The target is 2-dehydropantoate 2-reductase from Salmonella typhimurium: MKITVLGCGALGQLWLSALCKHGHDVQGWLRVPQPYCSVNLIDTDGSFFNESLTANDPDFLAKSELLLVTLKAWQVSDAVRTLASTLPVTSPILLIHNGMGTIEELQNIQQPMLMGTITHAARRDGNIIIHVANGTTHIGPAREQDGDYSYLADILQGVLPDVAWHNNIRAEMWRKLAVNCVINPLTALWNCPNGELRHHTDEINAICEEVAAVIEREGYHTSADDLRYYVEQVIDSTAENISSMLQDVRAMRHTEIDYITGYLLKRARVHGLAVPENSRLFEMVKRKESEYERSGTGMPRPW

The starting design is a 77-residue minibinder: RDLSDGVLAQEYIVNHDGKDYTIEFYLFKNDDGTYTMILKVESEDSVFIEEKDFDTGLDAFEYGKSEAEAWEDYYLQ

Structure prediction before any mutation:
Amino acid sequence: MKITVLGCGALGQLWLSALCKHGHDVQGWLRVPQPYCSVNLIDTDGSFFNESLTANDPDFLAKSELLLVTLKAWQVSDAVRTLASTLPVTSPILLIHNGMGTIEELQNIQQPMLMGTITHAARRDGNIIIHVANGTTHIGPAREQDGDYSYLADILQGVLPDVAWHNNIRAEMWRKLAVNCVINPLTALWNCPNGELRHHTDEINAICEEVAAVIEREGYHTSADDLRYYVEQVIDSTAENISSMLQDVRAMRHTEIDYITGYLLKRARVHGLAVPENSRLFEMVKRKESEYERSGTGMPRPW
Amino acid sequence: RDLSDGVLAQEYIVNHDGKDYTIEFYLFKNDDGTYTMILKVESEDSVFIEEKDFDTGLDAFEYGKSEAEAWEDYYLQ
Repeated sequence: MKITVLGCGALGQLWLSALCKHGHDVQGWLRVPQPYCSVNLIDTDGSFFNESLTANDPDFLAKSELLLVTLKAWQVSDAVRTLASTLPVTSPILLIHNGMGTIEELQNIQQPMLMGTITHAARRDGNIIIHVANGTTHIGPAREQDGDYSYLADILQGVLPDVAWHNNIRAEMWRKLAVNCVINPLTALWNCPNGELRHHTDEINAICEEVAAVIEREGYHTSADDLRYYVEQVIDSTAENISSMLQDVRAMRHTEIDYITGYLLKRARVHGLAVPENSRLFEMVKRKESEYERSGTGMPRPW
Repeated sequence: RDLSDGVLAQEYIVNHDGKDYTIEFYLFKNDDGTYTMILKVESEDSVFIEEKDFDTGLDAFEYGKSEAEAWEDYYLQ
């Protein structure tokens, strides 16, 4: 299958290495155009994938059967609009990023659009990407007009298992968003691993009550208690992990808060729901982010 | 040995007693499916090279990282 992978960071290299190993025809697409993309990845079995792949070739893009998007949420919309003009109108675009809200920004894209979640753990260590732990990938149609592309789940399952197709992927994305609304802002503000949150039941309960109310208005059945139980299970199973948002804060990088808690706030506003605890956390993370972005360069990054 | 044929996995630069030391290690995938790690510690007037073979890329990487960090700690006191 001919595939362009947009983004060559940890997630991009995870997919590029997996696809290349299984005989797919792949390229990377970097923000700053380059003729090649270096993919250097140690997989969970300890094997080392080392290749220099084609990058940023518009003729390859014009023949691509899939655009796989592995960017941070705030990078997605402008990059997708740019590439969509060259990508065949029949070729699906698969968005895999933390948070939600990019589909609302991309409603006018003609190509089939898919969205998904991934729980594979991968990080950069020096010049090498380490695939730390296997996870799961859940994909489905992004918009009501988007069709059945379950054949992509089968192809991707053969490359980087486990992959599942969901006709109602939004339910899975709301479950993940709820977890991130608890874990990410609290760990980022308290500078702690996920497991420390188990000592803060009142904070978890307050967040989950607000999130469950929004999820119910979005049309998905849940309760605050069921959501809290699920969140606590994730906290326990990832107790030693440093959340992606805390990693961004420690590195003085732009966070995905606008597409996590910010998206929840937007949906709450649409439904006329008050979410004061989530609003407070949003403002605190934005303040922390602004402080180091202002101090570091005097200007935030333009993207 | 041509280090440009390998992958520069990590690089550290430390100043010790007025000299800059560059600490680097490289990974190579061998034709037989084994891996070679080459670590180089270099200053304006000295060079140290360590080479070691491993069954997995992860073992090569973890060894090189541990050795590079030990050299960095030595120079940082």

The site comprises target strand residues N40, I42, G46, S47, F48, N50, D125, I128 and I130, with loop residues D45, G126 and N127. The binder meets it mainly with three strands and a helix. All structures and outcomes here are computed predictions, not measurements. Each variant is made from, and compared with, the running best, initially the starting design.

With L27V/Y35F, predicted binding suffers greatly. Binder L27 and Y35, on the second and third strands, both rest against target F48, and Y35 also hydrogen-bonds to its backbone. Valine shortens one side chain and phenylalanine removes the other's hydroxyl. The variant has no reliable pose, and either loss could be responsible.

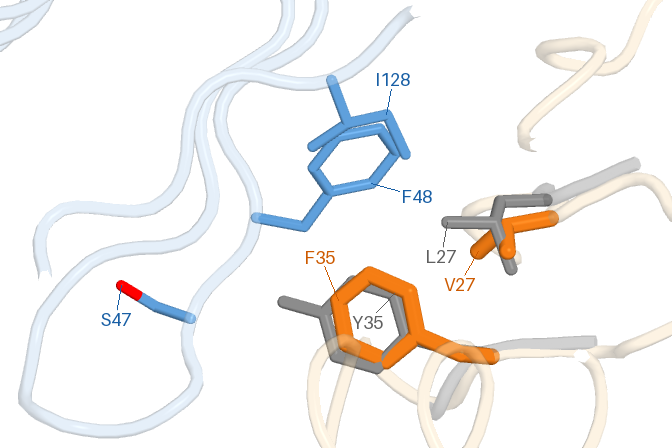
L27V/Y35F beside target S47, F48 and I128, with old side chains gray, new ones orange and target residues blue. Throughout, dashed lines are the polar contacts of just the one model drawn; the text goes by what most predictions agree on, which may be fewer bonds.

The modelled interaction between the target and the W71F variant is essentially unaffected. Neither ring at this helix position makes lasting contact with the target, and W71 stays.

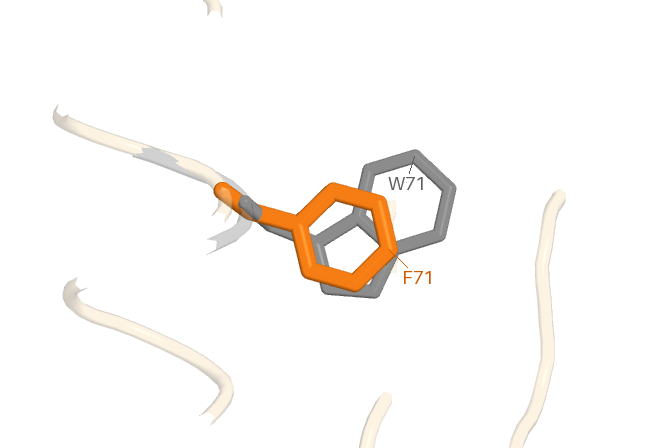
W71F, with no target residue near enough to draw.

Q10S/F61L is predicted to weaken binding sharply. Binder Q10, on the first strand, hydrogen-bonds to target D125, while F61, on the helix, lies against target I42, D125, I128 and I130. The smaller replacements may fall short of these partners, but no dependable pose emerges to separate their effects.

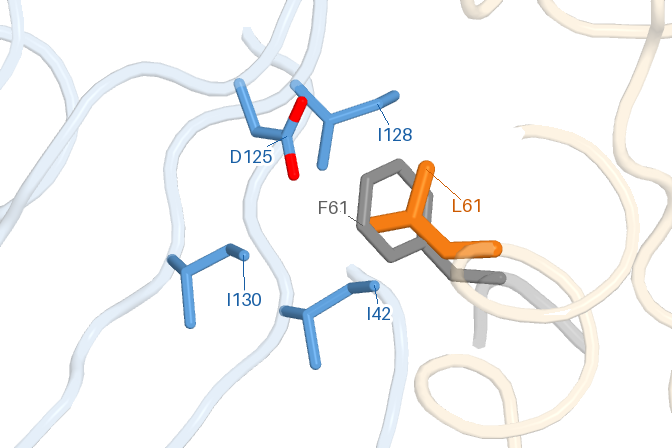
F61L with target I42, D125, I128 and I130.

The computed effect of Q10D on binding is positive. The binder trades its hydrogen bond to target D125 for contact with target G126. Aspartate also puts a negative charge beside D125, normally a penalty, so the closer fit to the loop may outweigh the repulsion. This variant becomes the running best.

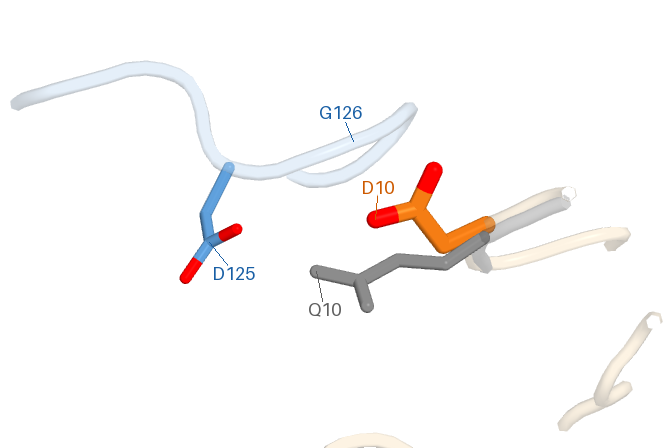
Q10D with target D125 and G126.

With E62N/L76N, binding is expected to improve. Neither helix position holds a steady contact with the target before or after, so the contacts offer no explanation. Both replacements are carried forward.

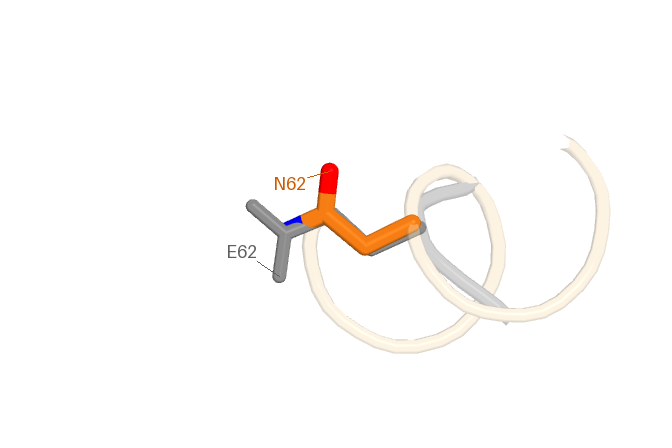
E62N, with no target residue within drawing range.

The L27H/Y35E variant is predicted to bind far less strongly, and is dropped. Both binder residues covering target F48 become more polar, one of them charged, which plausibly suits an aromatic ring poorly. The model cannot place this variant with confidence.

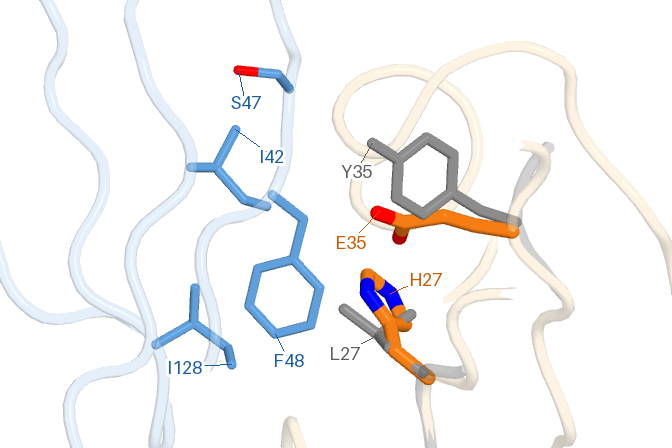
L27H/Y35E laid onto the earlier pose, with target I42, S47, F48 and I128.

With V7H/G57Y, modelled binding suffers badly. Binder V7, on the first strand, nestles against target N40, F48 and N50, and G57, on the helix, makes a backbone hydrogen bond with target G46. Either new ring could crowd these close approaches, though without a trustworthy pose that remains an inference.

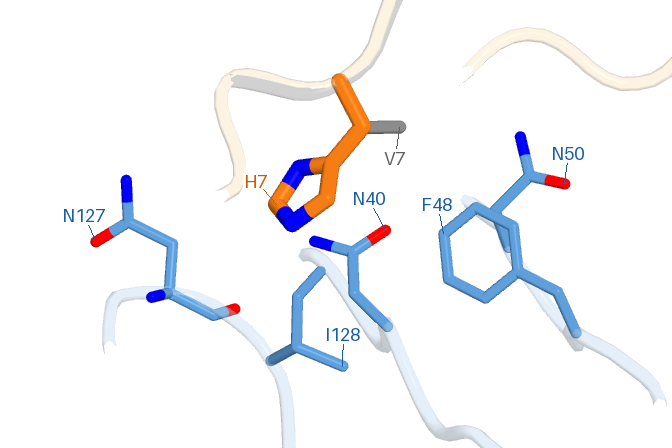
V7H laid onto the earlier pose, with target N40, F48, N50, N127 and I128.

The predicted interaction between the target and the Y35F/K65F variant suffers severely. Binder Y35 lies on target F48, and K65, on the helix, forms a salt bridge with target D125. Phenylalanine removes the hydroxyl from one and the charge from the other, and the pose becomes uncertain. Y35F has now figured in two large losses, but never alone.

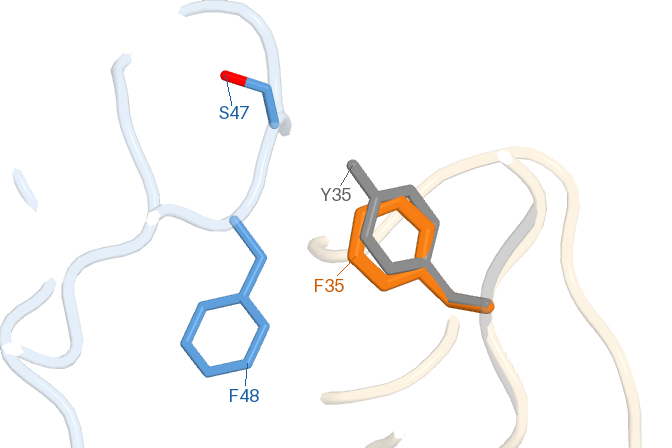
Y35F laid onto the earlier pose, with target S47 and F48.

F25Y has no appreciable effect on computed binding. This second-strand position has no stable contact with the target, with or without the hydroxyl, and F25 is retained.

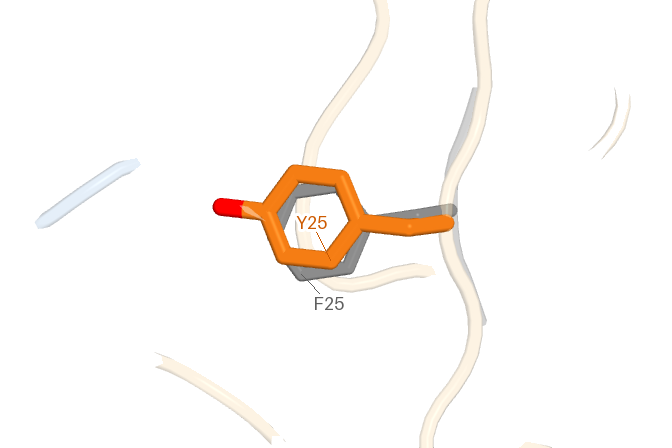
F25Y, with no target residue close enough to show.

The predicted effect of G57A/Y63W on binding is positive. Binder A57 keeps the backbone hydrogen bond to target G46 and adds contact with target I42 and F48, a natural setting for a methyl group. Helix position 63 stays clear of the target. Elsewhere, binder K65 gains packing against target D125, while L58 loses its packing on target G46. The methyl is a tempting explanation, but the replacements are not separated, and both enter the running best.

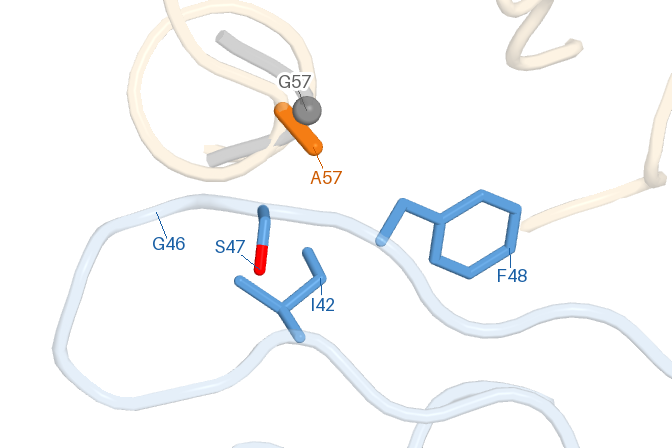
G57A with target I42, G46, S47 and F48.

With L8G/D10N, binding is expected to be heavily compromised. On the binder's first strand, G8 keeps the backbone hydrogen bond to target N127, and N10 still touches target G126 while shedding the charge beside D125. These contacts do not explain the loss. Glycine might loosen the strand, but the pair is rejected without either being isolated.

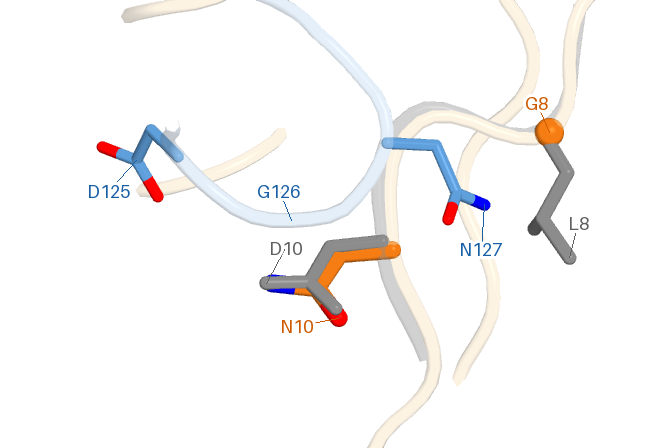
L8G/D10N with target D125, G126 and N127.

The F61K variant is predicted to bind much less strongly. Lysine still reaches target I42 and D125, even gaining a salt bridge to the latter, but loses target I128 and I130. Binder D10 also slips off target G126. A new ion pair apparently cannot make up for an aromatic ring covering three isoleucines.

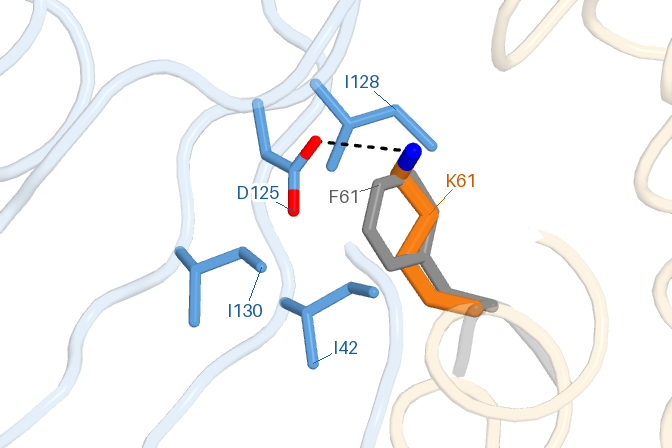
F61K with target I42, D125, I128 and I130.

With L27I/F61R, computed binding suffers greatly. Binder I27 preserves the contact with target F48. R61, like lysine, pairs with target D125 and abandons I128 and I130, and it also brings positive charge near target R123. The parallel with F61K points to position 61, although L27I may contribute.

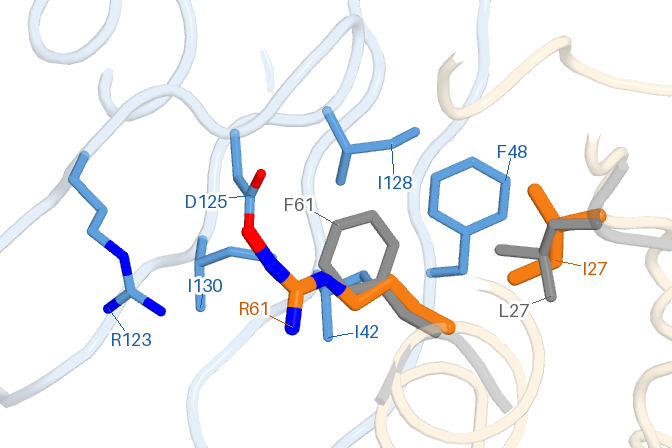
L27I/F61R with target I42, F48, R123, D125, I128 and I130.

The modelled interaction between the target and the L8Q variant is about unchanged. This binder position hydrogen-bonds to target N127 through its backbone, which glutamine does equally well. Leucine's hydrophobic side chain therefore seems dispensable, though L8 stays in the running best.

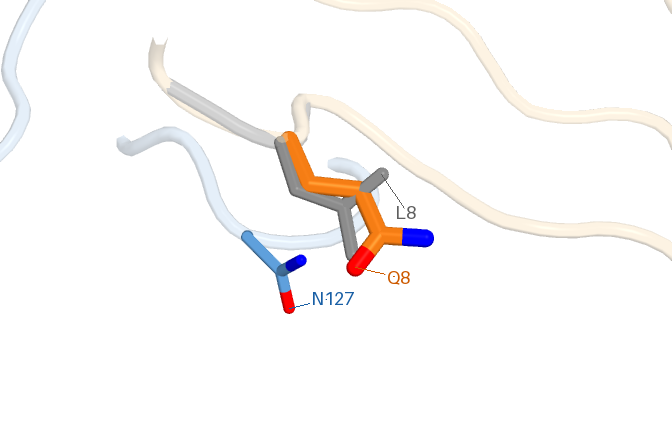
L8Q with target N127.

Y35I weakens predicted binding. Isoleucine still touches target F48 but cannot make tyrosine's hydrogen bond to its backbone. Binder K29 picks up a bond to that backbone and L27 gains contact with target I128, yet these apparently do not compensate for losing the ring and hydroxyl. Y35 is kept.

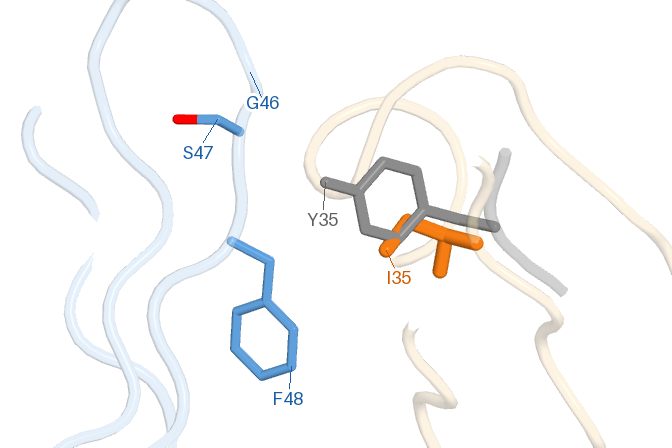
Y35I with target G46, S47 and F48.

The computed effect of A57G/W71Y on binding is roughly neutral. Binder G57 gives up the contacts with target I42 and F48 but keeps the backbone bond to G46, while position 71 remains out of contact. Unless W71Y masks a loss, the methyl matters little, which cautions against crediting it for the earlier gain. The running best stands.

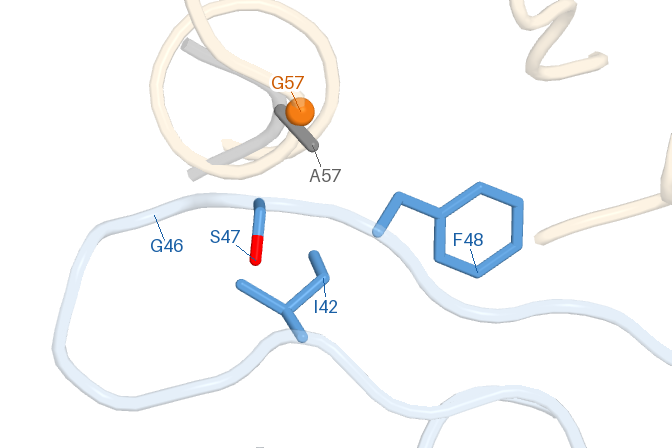
A57G with target I42, G46, S47 and F48.

With K29R, binding is expected to be largely untouched. Binder K29, on the second strand, only grazes target F48, whereas the longer arginine hydrogen-bonds to its backbone. The extra bond brings no evident benefit, and the replacement is not adopted.

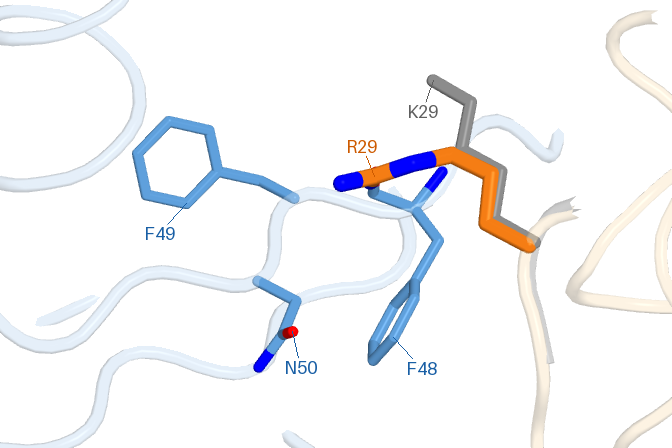
K29R with target F48, F49 and N50.

The best design overall carries Q10D/G57A/E62N/Y63W/L76N, has a confidently modelled interface and is predicted to bind far better than the start: RDLSDGVLADEYIVNHDGKDYTIEFYLFKNDDGTYTMILKVESEDSVFIEEKDFDTALDAFNWGKSEAEAWEDYYNQ

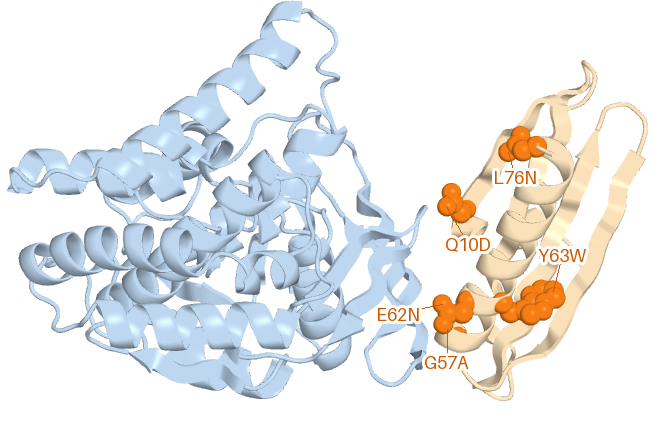
The final complex, with the target pale blue, the binder pale orange and side chains that differ from the start as orange spheres.

Against this target, the predictions favor hydrophobic cover for two neighboring patches. Target I42, I128 and I130 are best served by phenylalanine at binder position 61, and target F48 by V7, L27 and Y35. The clearest evidence is for F61 and Y35, each replaced alone at a cost. Backbone hydrogen bonds run from binder positions 8 and 9 to target N127 and from 57 to target G46. Position 8 accepts leucine or glutamine, and 57 accommodates alanine or glycine. Near target D125, the predictions favor aspartate over glutamine at binder position 10, despite the like charge, with K65 supplying the salt bridge.

They argue against positive charge at binder position 61 and against replacing Y35 with isoleucine. More tentatively, since the replacements came in pairs, they discourage polar residues over target F48, bulky rings at binder positions 7 and 57, glycine at 8 and the loss of K65. An added salt bridge or hydrogen bond does not by itself improve predicted binding, particularly when it costs hydrophobic contact.